Side chains at the interface of a minibinder and a phosphatase-like domain

Our starting design is an 87-residue helical minibinder, set against a beta-lactamase hydrolase-like protein phosphatase-like domain-containing protein from Nostocales, possibly just one domain of it. Every structure and binding outcome here comes from computation, not experiment.

The target: MTDSKKVSDDVSITGQVTPEQLQQAAENGFKSVLNLRSPDETGFLNDEQQRATAAGLEYANVPLKPTEANQELTEVAIKEIENLPKPVLIHCAAGARAGGIALIATAINQNLTYE

The starting binder: LNESLLRKVFRKLPPGLNILELIVSVFEEIARERRAAGGEHEKVLSDSQLDVLEDFGDAVGADGPDIDPAVAREIRRRFKRVVRLLR

Computed backbone of the complex, before any changes:
């Protein structure tokens, strides 16, 4: 059903979650959800925040539109990964935005600041 | 949050990129800087993290409704190349 992928012990990524999958994420020990979809995307769940909060997850939405990248919002998303309680589940529609952003954040935090 | 590398990369990118083009461009610049550093061979991401990135490259085109198929194919090619360079 849902094929979340671990980037690290603290960060997993997936595509669009159902309300059942939000409940399962909380039961599996996730503490937060980061939604990278824009509200005007087809398939955006307008009640996702309410459902995530009801399941006991902290929720954030950083709307990274697929069609035109916003560098400032991309920085916001990376910062939210750092600030949200862990483990964090990051999602978009199919997982490509979530995975790319999560892996950029990992690369920056682990290996690229040695200058 | 370690912002100095990210801001350096962002300053080099043209305006108007879609989000997947931005993502792959960041990794392309990381690979370029690793090569220019004269053969420092420390991995930026683990092999398992690179496997995740590679799976992403294969899935490009599914995340958002209206990516031109030719653009999606080029983005997929760029992801595959950058994963190979970072391994």
């Amino acid at each position: 059903m849902t094929d979340s992928k671990k980037v690290s012990d603290d960060v997993s990524i997936t595509g669009q979650v159902t309300p059942e999958q939000l409940q399962q994420a909380a039961e599996n020990g996730f503490k937060s959800v980061l939604n990278l979809r824009s509200p005007d995307e087809t398939g955006f769940l307008n009640d996702e925040q309410q459902r995530a909060t009801a399941a006991g997850l902290e929720y954030a939405n950083v709307p990274l539109k697929p069609t035109e990248a916003n560098q400032e919002l991309t920085e916001v998303a990376i910062k939210e990964i750092e600030n949200l309680p862990k483990p964090v589940l990051i999602h978009c529609a199919a997982g490509a935005r979530a995975g790319g952003i999560a892996l950029i954040a990992t690369a920056i935090n682990q290996n690229l600041t040695y200058e | 949050l370690n912002e100095s590398l990210l801001r350096k990369v962002f300053r080099k990118l043209p305006p108007g990129l879609n989000i997947l083009e931005l993502i792959v461009s960041v990794f392309e610049e990381i690979a370029r800087e690793r090569r220019a550093a004269g053969g420092e061979h420390e991995k930026v991401l683990s092999d398992s993290q690179l496997d995740v990135l590679e799976d992403f490259g294969d899935a490009v085109g599914a995340d958002g409704p209206d990516i031109d198929p030719a653009v999606a194919r080029e983005i997929r090619r760029r992801f595959k190349r950058v994963v190979r360079l970072l391994r």

The binder's second and third helices lay hydrophobic side chains along the target helix running through Ala96, Leu103 and Ile104. Its first helix rests against target Gln71, Glu75 and Ile108, while backbone hydrogen bonds join binder Leu17 and Ile19 to target Ala69 and Pro66.

With Gly39Met in one of its loops, is the binder predicted to hold the target more firmly? No, about as firmly as before. Methionine reaches target Tyr114, where glycine has no steady partner, but this apparently adds little. The start remains the running best.

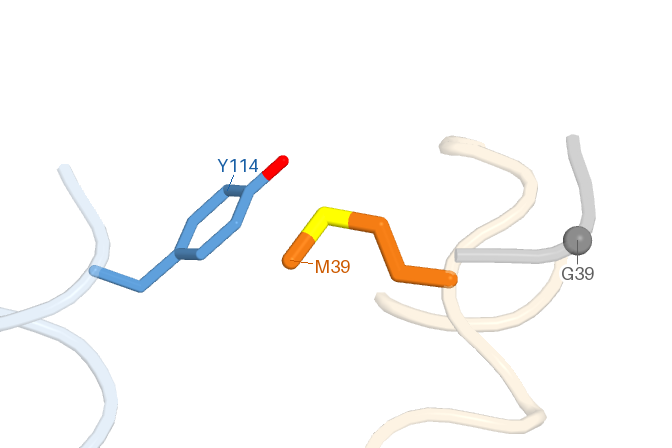
Gly39Met beside target Tyr114, with the old residue gray, the new orange and the target's blue. Each close-up shows one of several predicted models, with close polar atoms joined by dashes; the description keeps to bonds found in a majority of the models.

Should we expect Leu20Phe to be a downgrade? No, an upgrade, and it becomes the running best. In the second helix, leucine touches target Ala96, whereas phenylalanine also reaches Pro66 and Arg97. The broad ring probably fills the space between the target's loop and helix more completely.

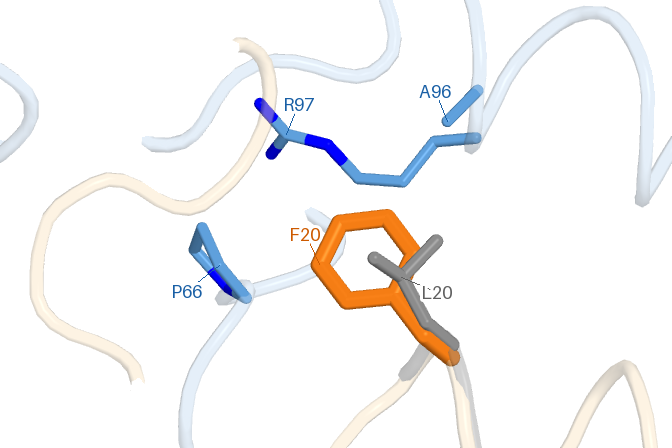
Leu20Phe with target Pro66, Ala96 and Arg97.

What does Asp63Glu do to predicted binding? It impairs it, so aspartate stays. This third-helix aspartate hydrogen-bonds to the target backbone at Ala93, Ala94 and Arg97 and forms a salt bridge with Arg97. Glutamate keeps the bridge but bonds to Ala94, Gly95 and Ala96, and binder Phe20 loses target Pro66. Length seems to matter as well as charge.

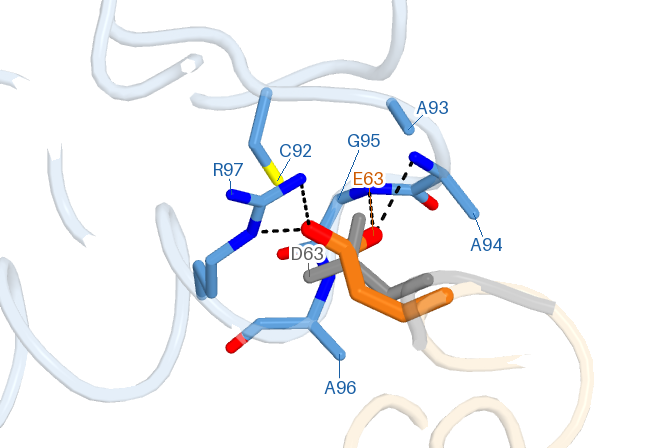
Asp63Glu with target Cys92 through Arg97.

Does Ile23Phe give a firmer modelled grip? No, much the same, and we keep isoleucine. From the second helix, it already covers target Gly100, Ile101 and Ile104. The ring adds Arg97, but binder Leu45 loses target Leu103, so gains and losses may cancel.

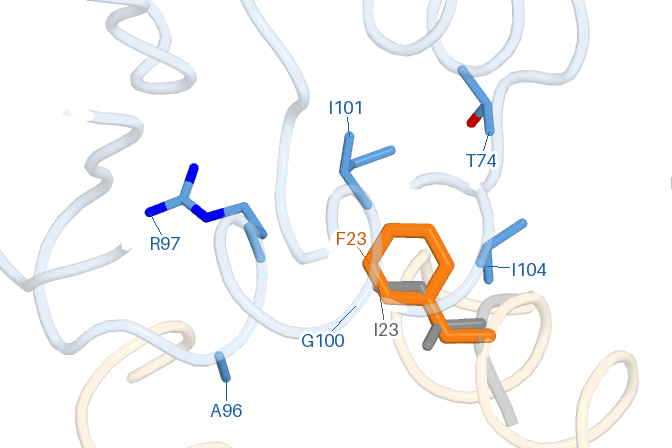
Ile23Phe with target Arg97, Gly100, Ile101 and Ile104.

Is Leu1Thr + Asn2Ile + Gln49Thr a predicted step down? Yes, a large one, and all three are dropped. At the binder's tip, Thr1 gives up target Ile108, while Ile2 settles against Ile78 and Ile108. In the third helix, Gln49 bonds to the backbone of target Val7 and touches Leu103; the shorter threonine bonds to target Gln110 instead. Losing that anchor is a plausible cause, though no variant isolates it.

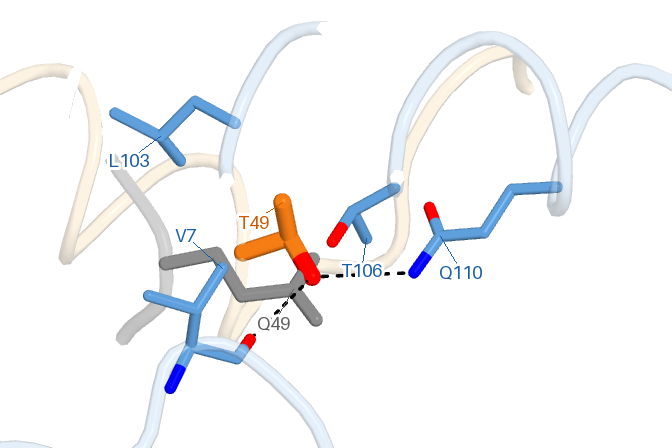
Gln49Thr with target Val7, Leu103, Thr106 and Gln110.

How would you describe computed binding after His41Met? Unchanged, so histidine remains. Neither side chain at this loop position has a lasting target contact, which probably explains the indifference.

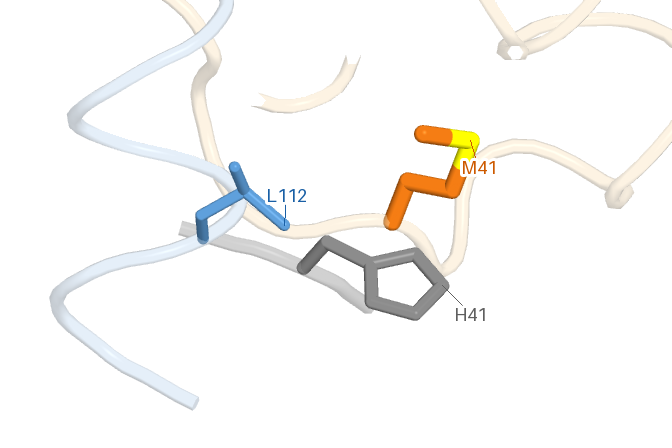
His41Met with target Leu112.

With Glu3Leu + Gly39Met + Ala62Glu, should we expect a firmer hold? Yes, and this variant becomes the running best. In the first helix, Leu3 lies against target Glu75 and Ile78, where glutamate has no steady partner and might be repelled by Glu75. Binder Met39 makes no steady contact, and Glu62, like alanine, only grazes the target around Ala94. Gly39Met alone is neutral in the starting design, but we cannot divide the credit here.

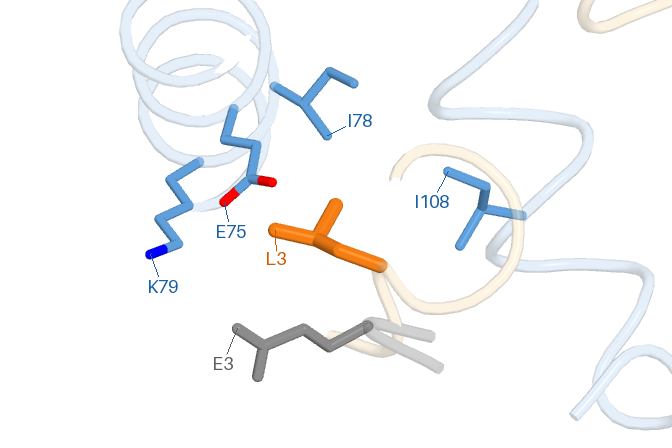
Glu3Leu with target Glu75, Ile78, Lys79 and Ile108.

Does Phe10Ser count as a downgrade in the model? No, essentially a sideways move, and phenylalanine stays. Here the first-helix ring touches target Ala69, Asn70 and Gln71, while serine keeps only Gln71. Covering this fairly polar patch seems to be worth little.

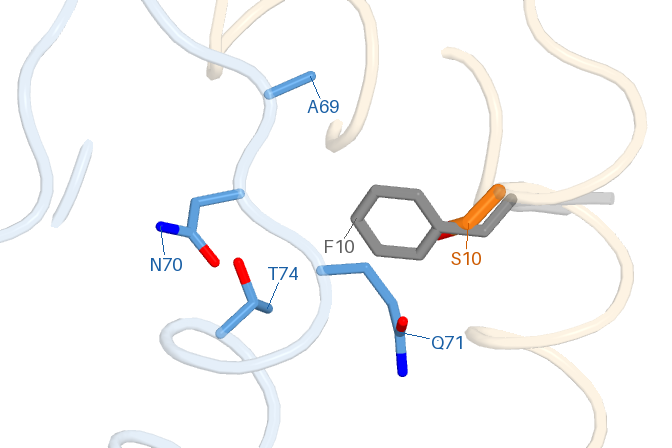
Phe10Ser with target Ala69, Asn70, Gln71 and Thr74.

What happens to predicted binding with Glu33Leu? It improves, and the substitution is carried forward. Neither residue at this second-helix position steadily touches the target in this comparison. The binder's front end shifts, bringing its Leu1 and Leu6 onto target Ile108 while shedding other contacts, but the contacts do not clearly explain the gain.

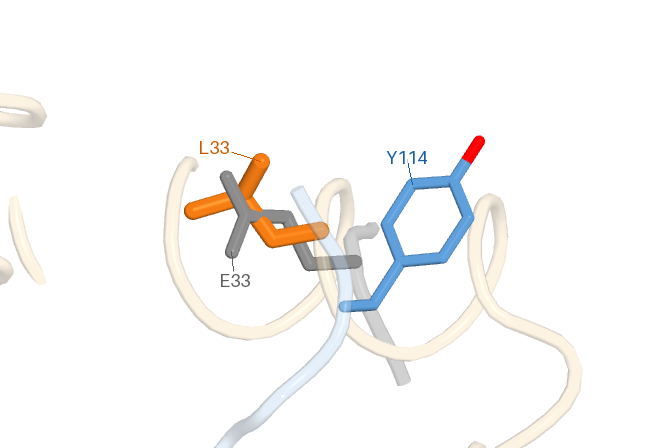
Glu33Leu with target Tyr114.

Is Glu62Leu expected to tighten the hold? No, it loosens it, so glutamate remains. This third-helix glutamate now rests on target Ala94, and leucine loses that contact. Binder Asp63 also loses target Cys92, suggesting that position 62 helps seat its neighbour.

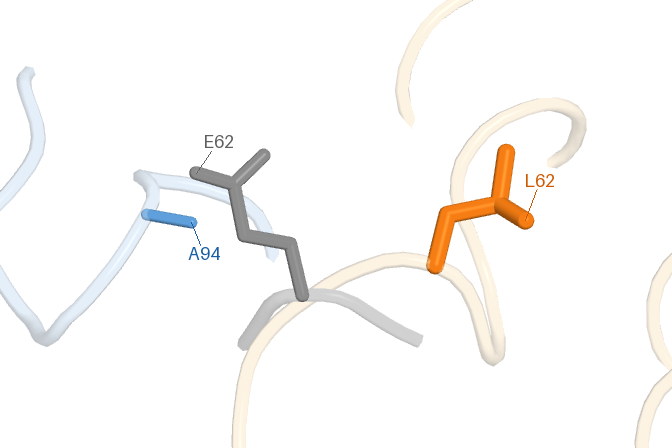
Glu62Leu with target Ala94.

Should Ala37Tyr be predicted to fall below the running best? No, it comes out about level, and alanine stays. From the second helix, alanine already touches target Tyr114. Tyrosine adds a hydrogen bond to that residue's backbone and contact with target Glu115, perhaps only replacing what water supplies.

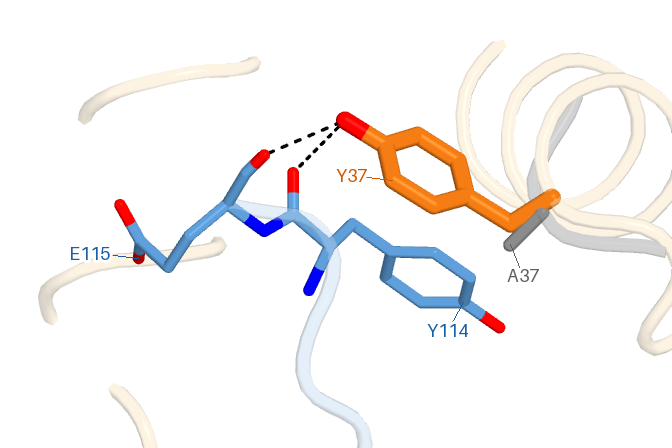
Ala37Tyr with target Tyr114 and Glu115.

How does modelled binding respond to Arg7Tyr? It hardly changes, and we keep arginine. This first-helix arginine pairs with target Glu75 but sits near the target's positive Lys79. Tyrosine hydrogen-bonds to Glu75 and lies against it, so an attraction and a repulsion may be given up together.

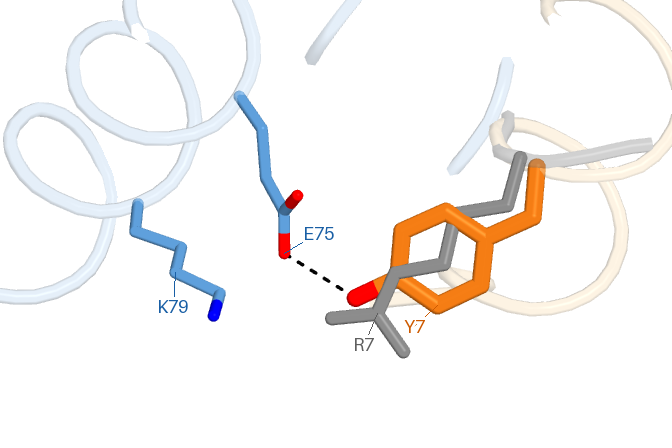
Arg7Tyr with target Glu75 and Lys79.

Would Lys8Tyr strengthen the predicted grip? No, it is about as firm, and lysine stays. This first-helix lysine only brushes target Tyr114 and Glu115, and tyrosine finds no steady partner, so little seems to be at stake.

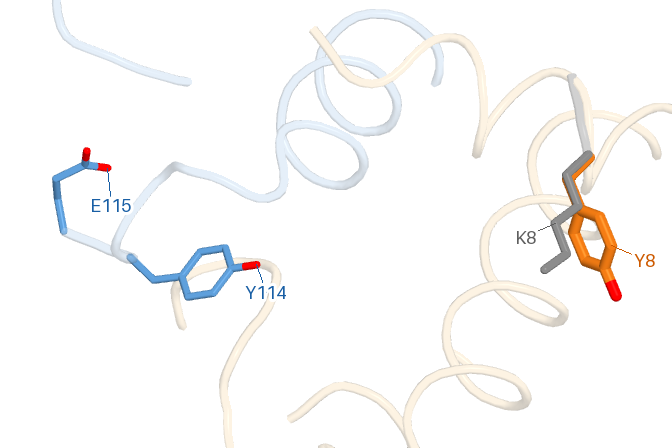
Lys8Tyr with target Tyr114 and Glu115.

Is Leu1Ser + Phe56Val a computed downgrade? No, an upgrade, and both join the running best. Ser1 gives up leucine's contacts with target Ile78, Glu82 and Ile108. In the third helix, Val56 keeps target Ala96 and Gly99, loses Ile13 and Gly95, and gains Gly100. A compact side chain may sit better against this glycine-rich surface, but the two substitutions are not tested apart.

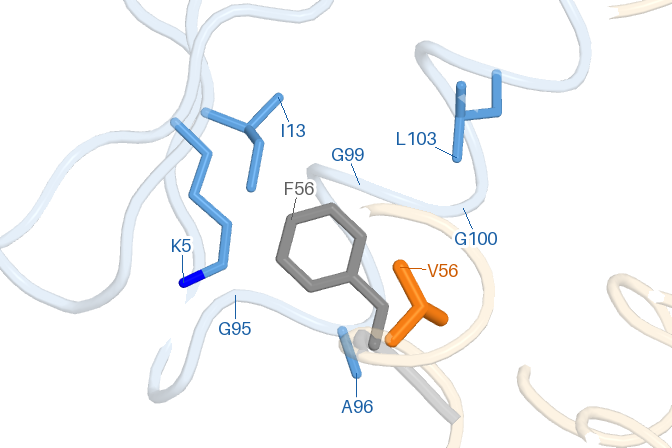
Phe56Val with target Ile13, Gly95, Ala96, Gly99 and Gly100.

What is the predicted effect of Phe27Ile? Essentially unchanged binding, so phenylalanine remains. The second-helix ring spans target Leu103 and Ile104, while isoleucine keeps just Ile104. Other binder residues also cover Leu103, which may cushion the loss.

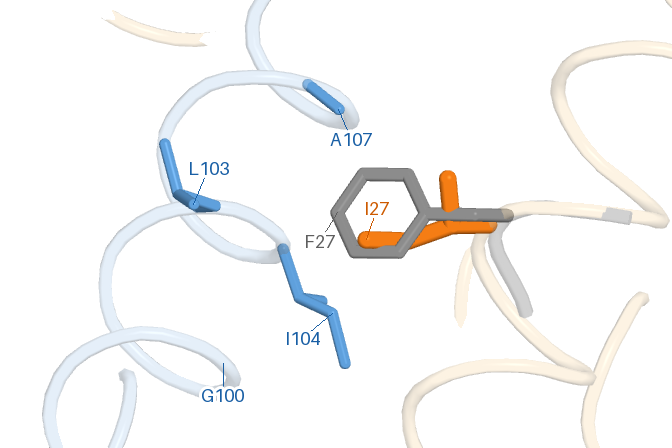
Phe27Ile with target Gly100, Leu103, Ile104 and Ala107.

With Leu6Phe + Phe10Leu + Asp63Thr, does the modelled binder hold on more firmly? No, less firmly, and none is kept. Binder Phe6 extends beyond target Ile108 to Thr74, Glu75, Ile78 and Ile104, while binder Leu10 keeps target Gln71 and Glu75 but loses Thr74. Binder Thr63 merely skims target Ala94, without aspartate's hydrogen bonds or salt bridge. That loss is the likeliest cause, given Asp63Glu, though it is not isolated.

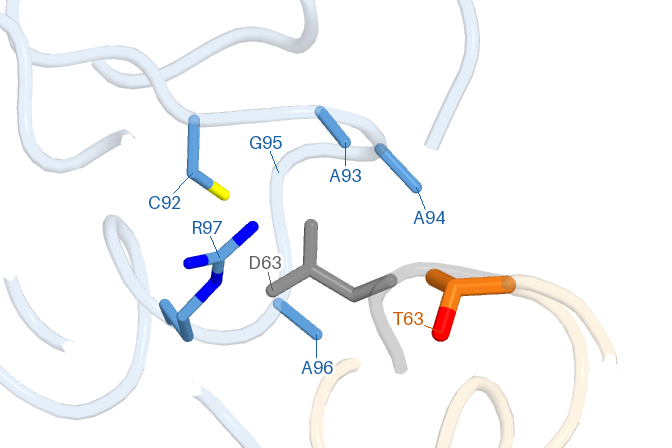
Asp63Thr with target Cys92 through Arg97.

Should we expect Phe10Val + Val52Ile to lose ground? No, it is a lateral move, and the running best stands. Binder Val10 retains target Gln71 but loses the hydrogen bond to it, along with Thr74 and Glu75. In the third helix, Ile52 adds target Lys5 and Val7 to Leu103. The effects may offset each other, or both may be small.

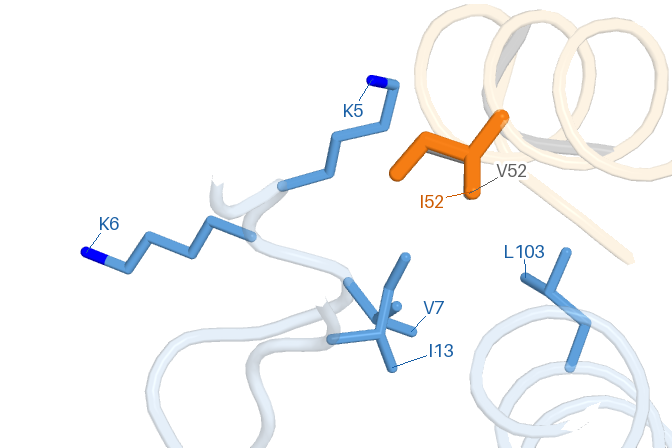
Val52Ile with target Lys5, Val7 and Leu103.

Where does Leu22Val leave computed binding? About where it is, so leucine stays. Both side chains reach target Ala69 from the second helix, and the shorter one apparently suffices.

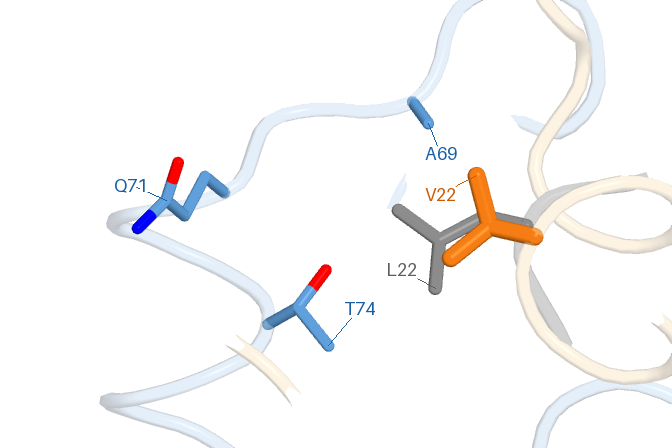
Leu22Val with target Ala69, Gln71 and Thr74.

The best design overall carries Leu1Ser + Glu3Leu + Leu20Phe + Glu33Leu + Gly39Met + Phe56Val + Ala62Glu. It is predicted to bind far better than the start, with a confidently modelled interface.

Its sequence: SNLSLLRKVFRKLPPGLNIFELIVSVFEEIARLRRAAGMEHEKVLSDSQLDVLEDVGDAVGEDGPDIDPAVAREIRRRFKRVVRLLR

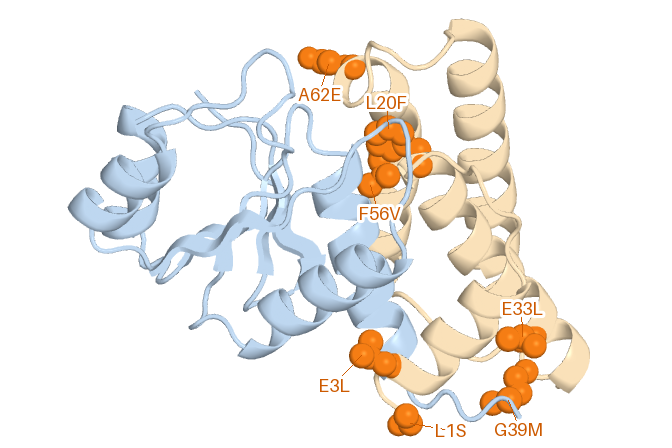
The final complex, target pale blue and binder pale orange, with side chains that differ from the start as orange spheres.

So what does this target want? The predictions favor a hydrophobic face along its helix from Ala96 to Ala107, supplied by binder positions 20, 23, 26, 27, 45, 52, 53 and 56. Phenylalanine beats leucine at 20, positions 23 and 27 accept isoleucine or phenylalanine, and valine suits 56, at least alongside Ser1. They also favor binder Asp63 against the target's backbone and Arg97, with Glu62 beside it, and probably binder Gln49 reaching target Val7. Leucine is preferred at binder position 33, which touches target Tyr114 in the final model, and possibly at 3.

The predictions argue against lengthening binder Asp63 or placing leucine at 62 and, less certainly, against threonine at 49 or 63. They give little reward for merely adding contacts at the rim, as at binder positions 37 and 39.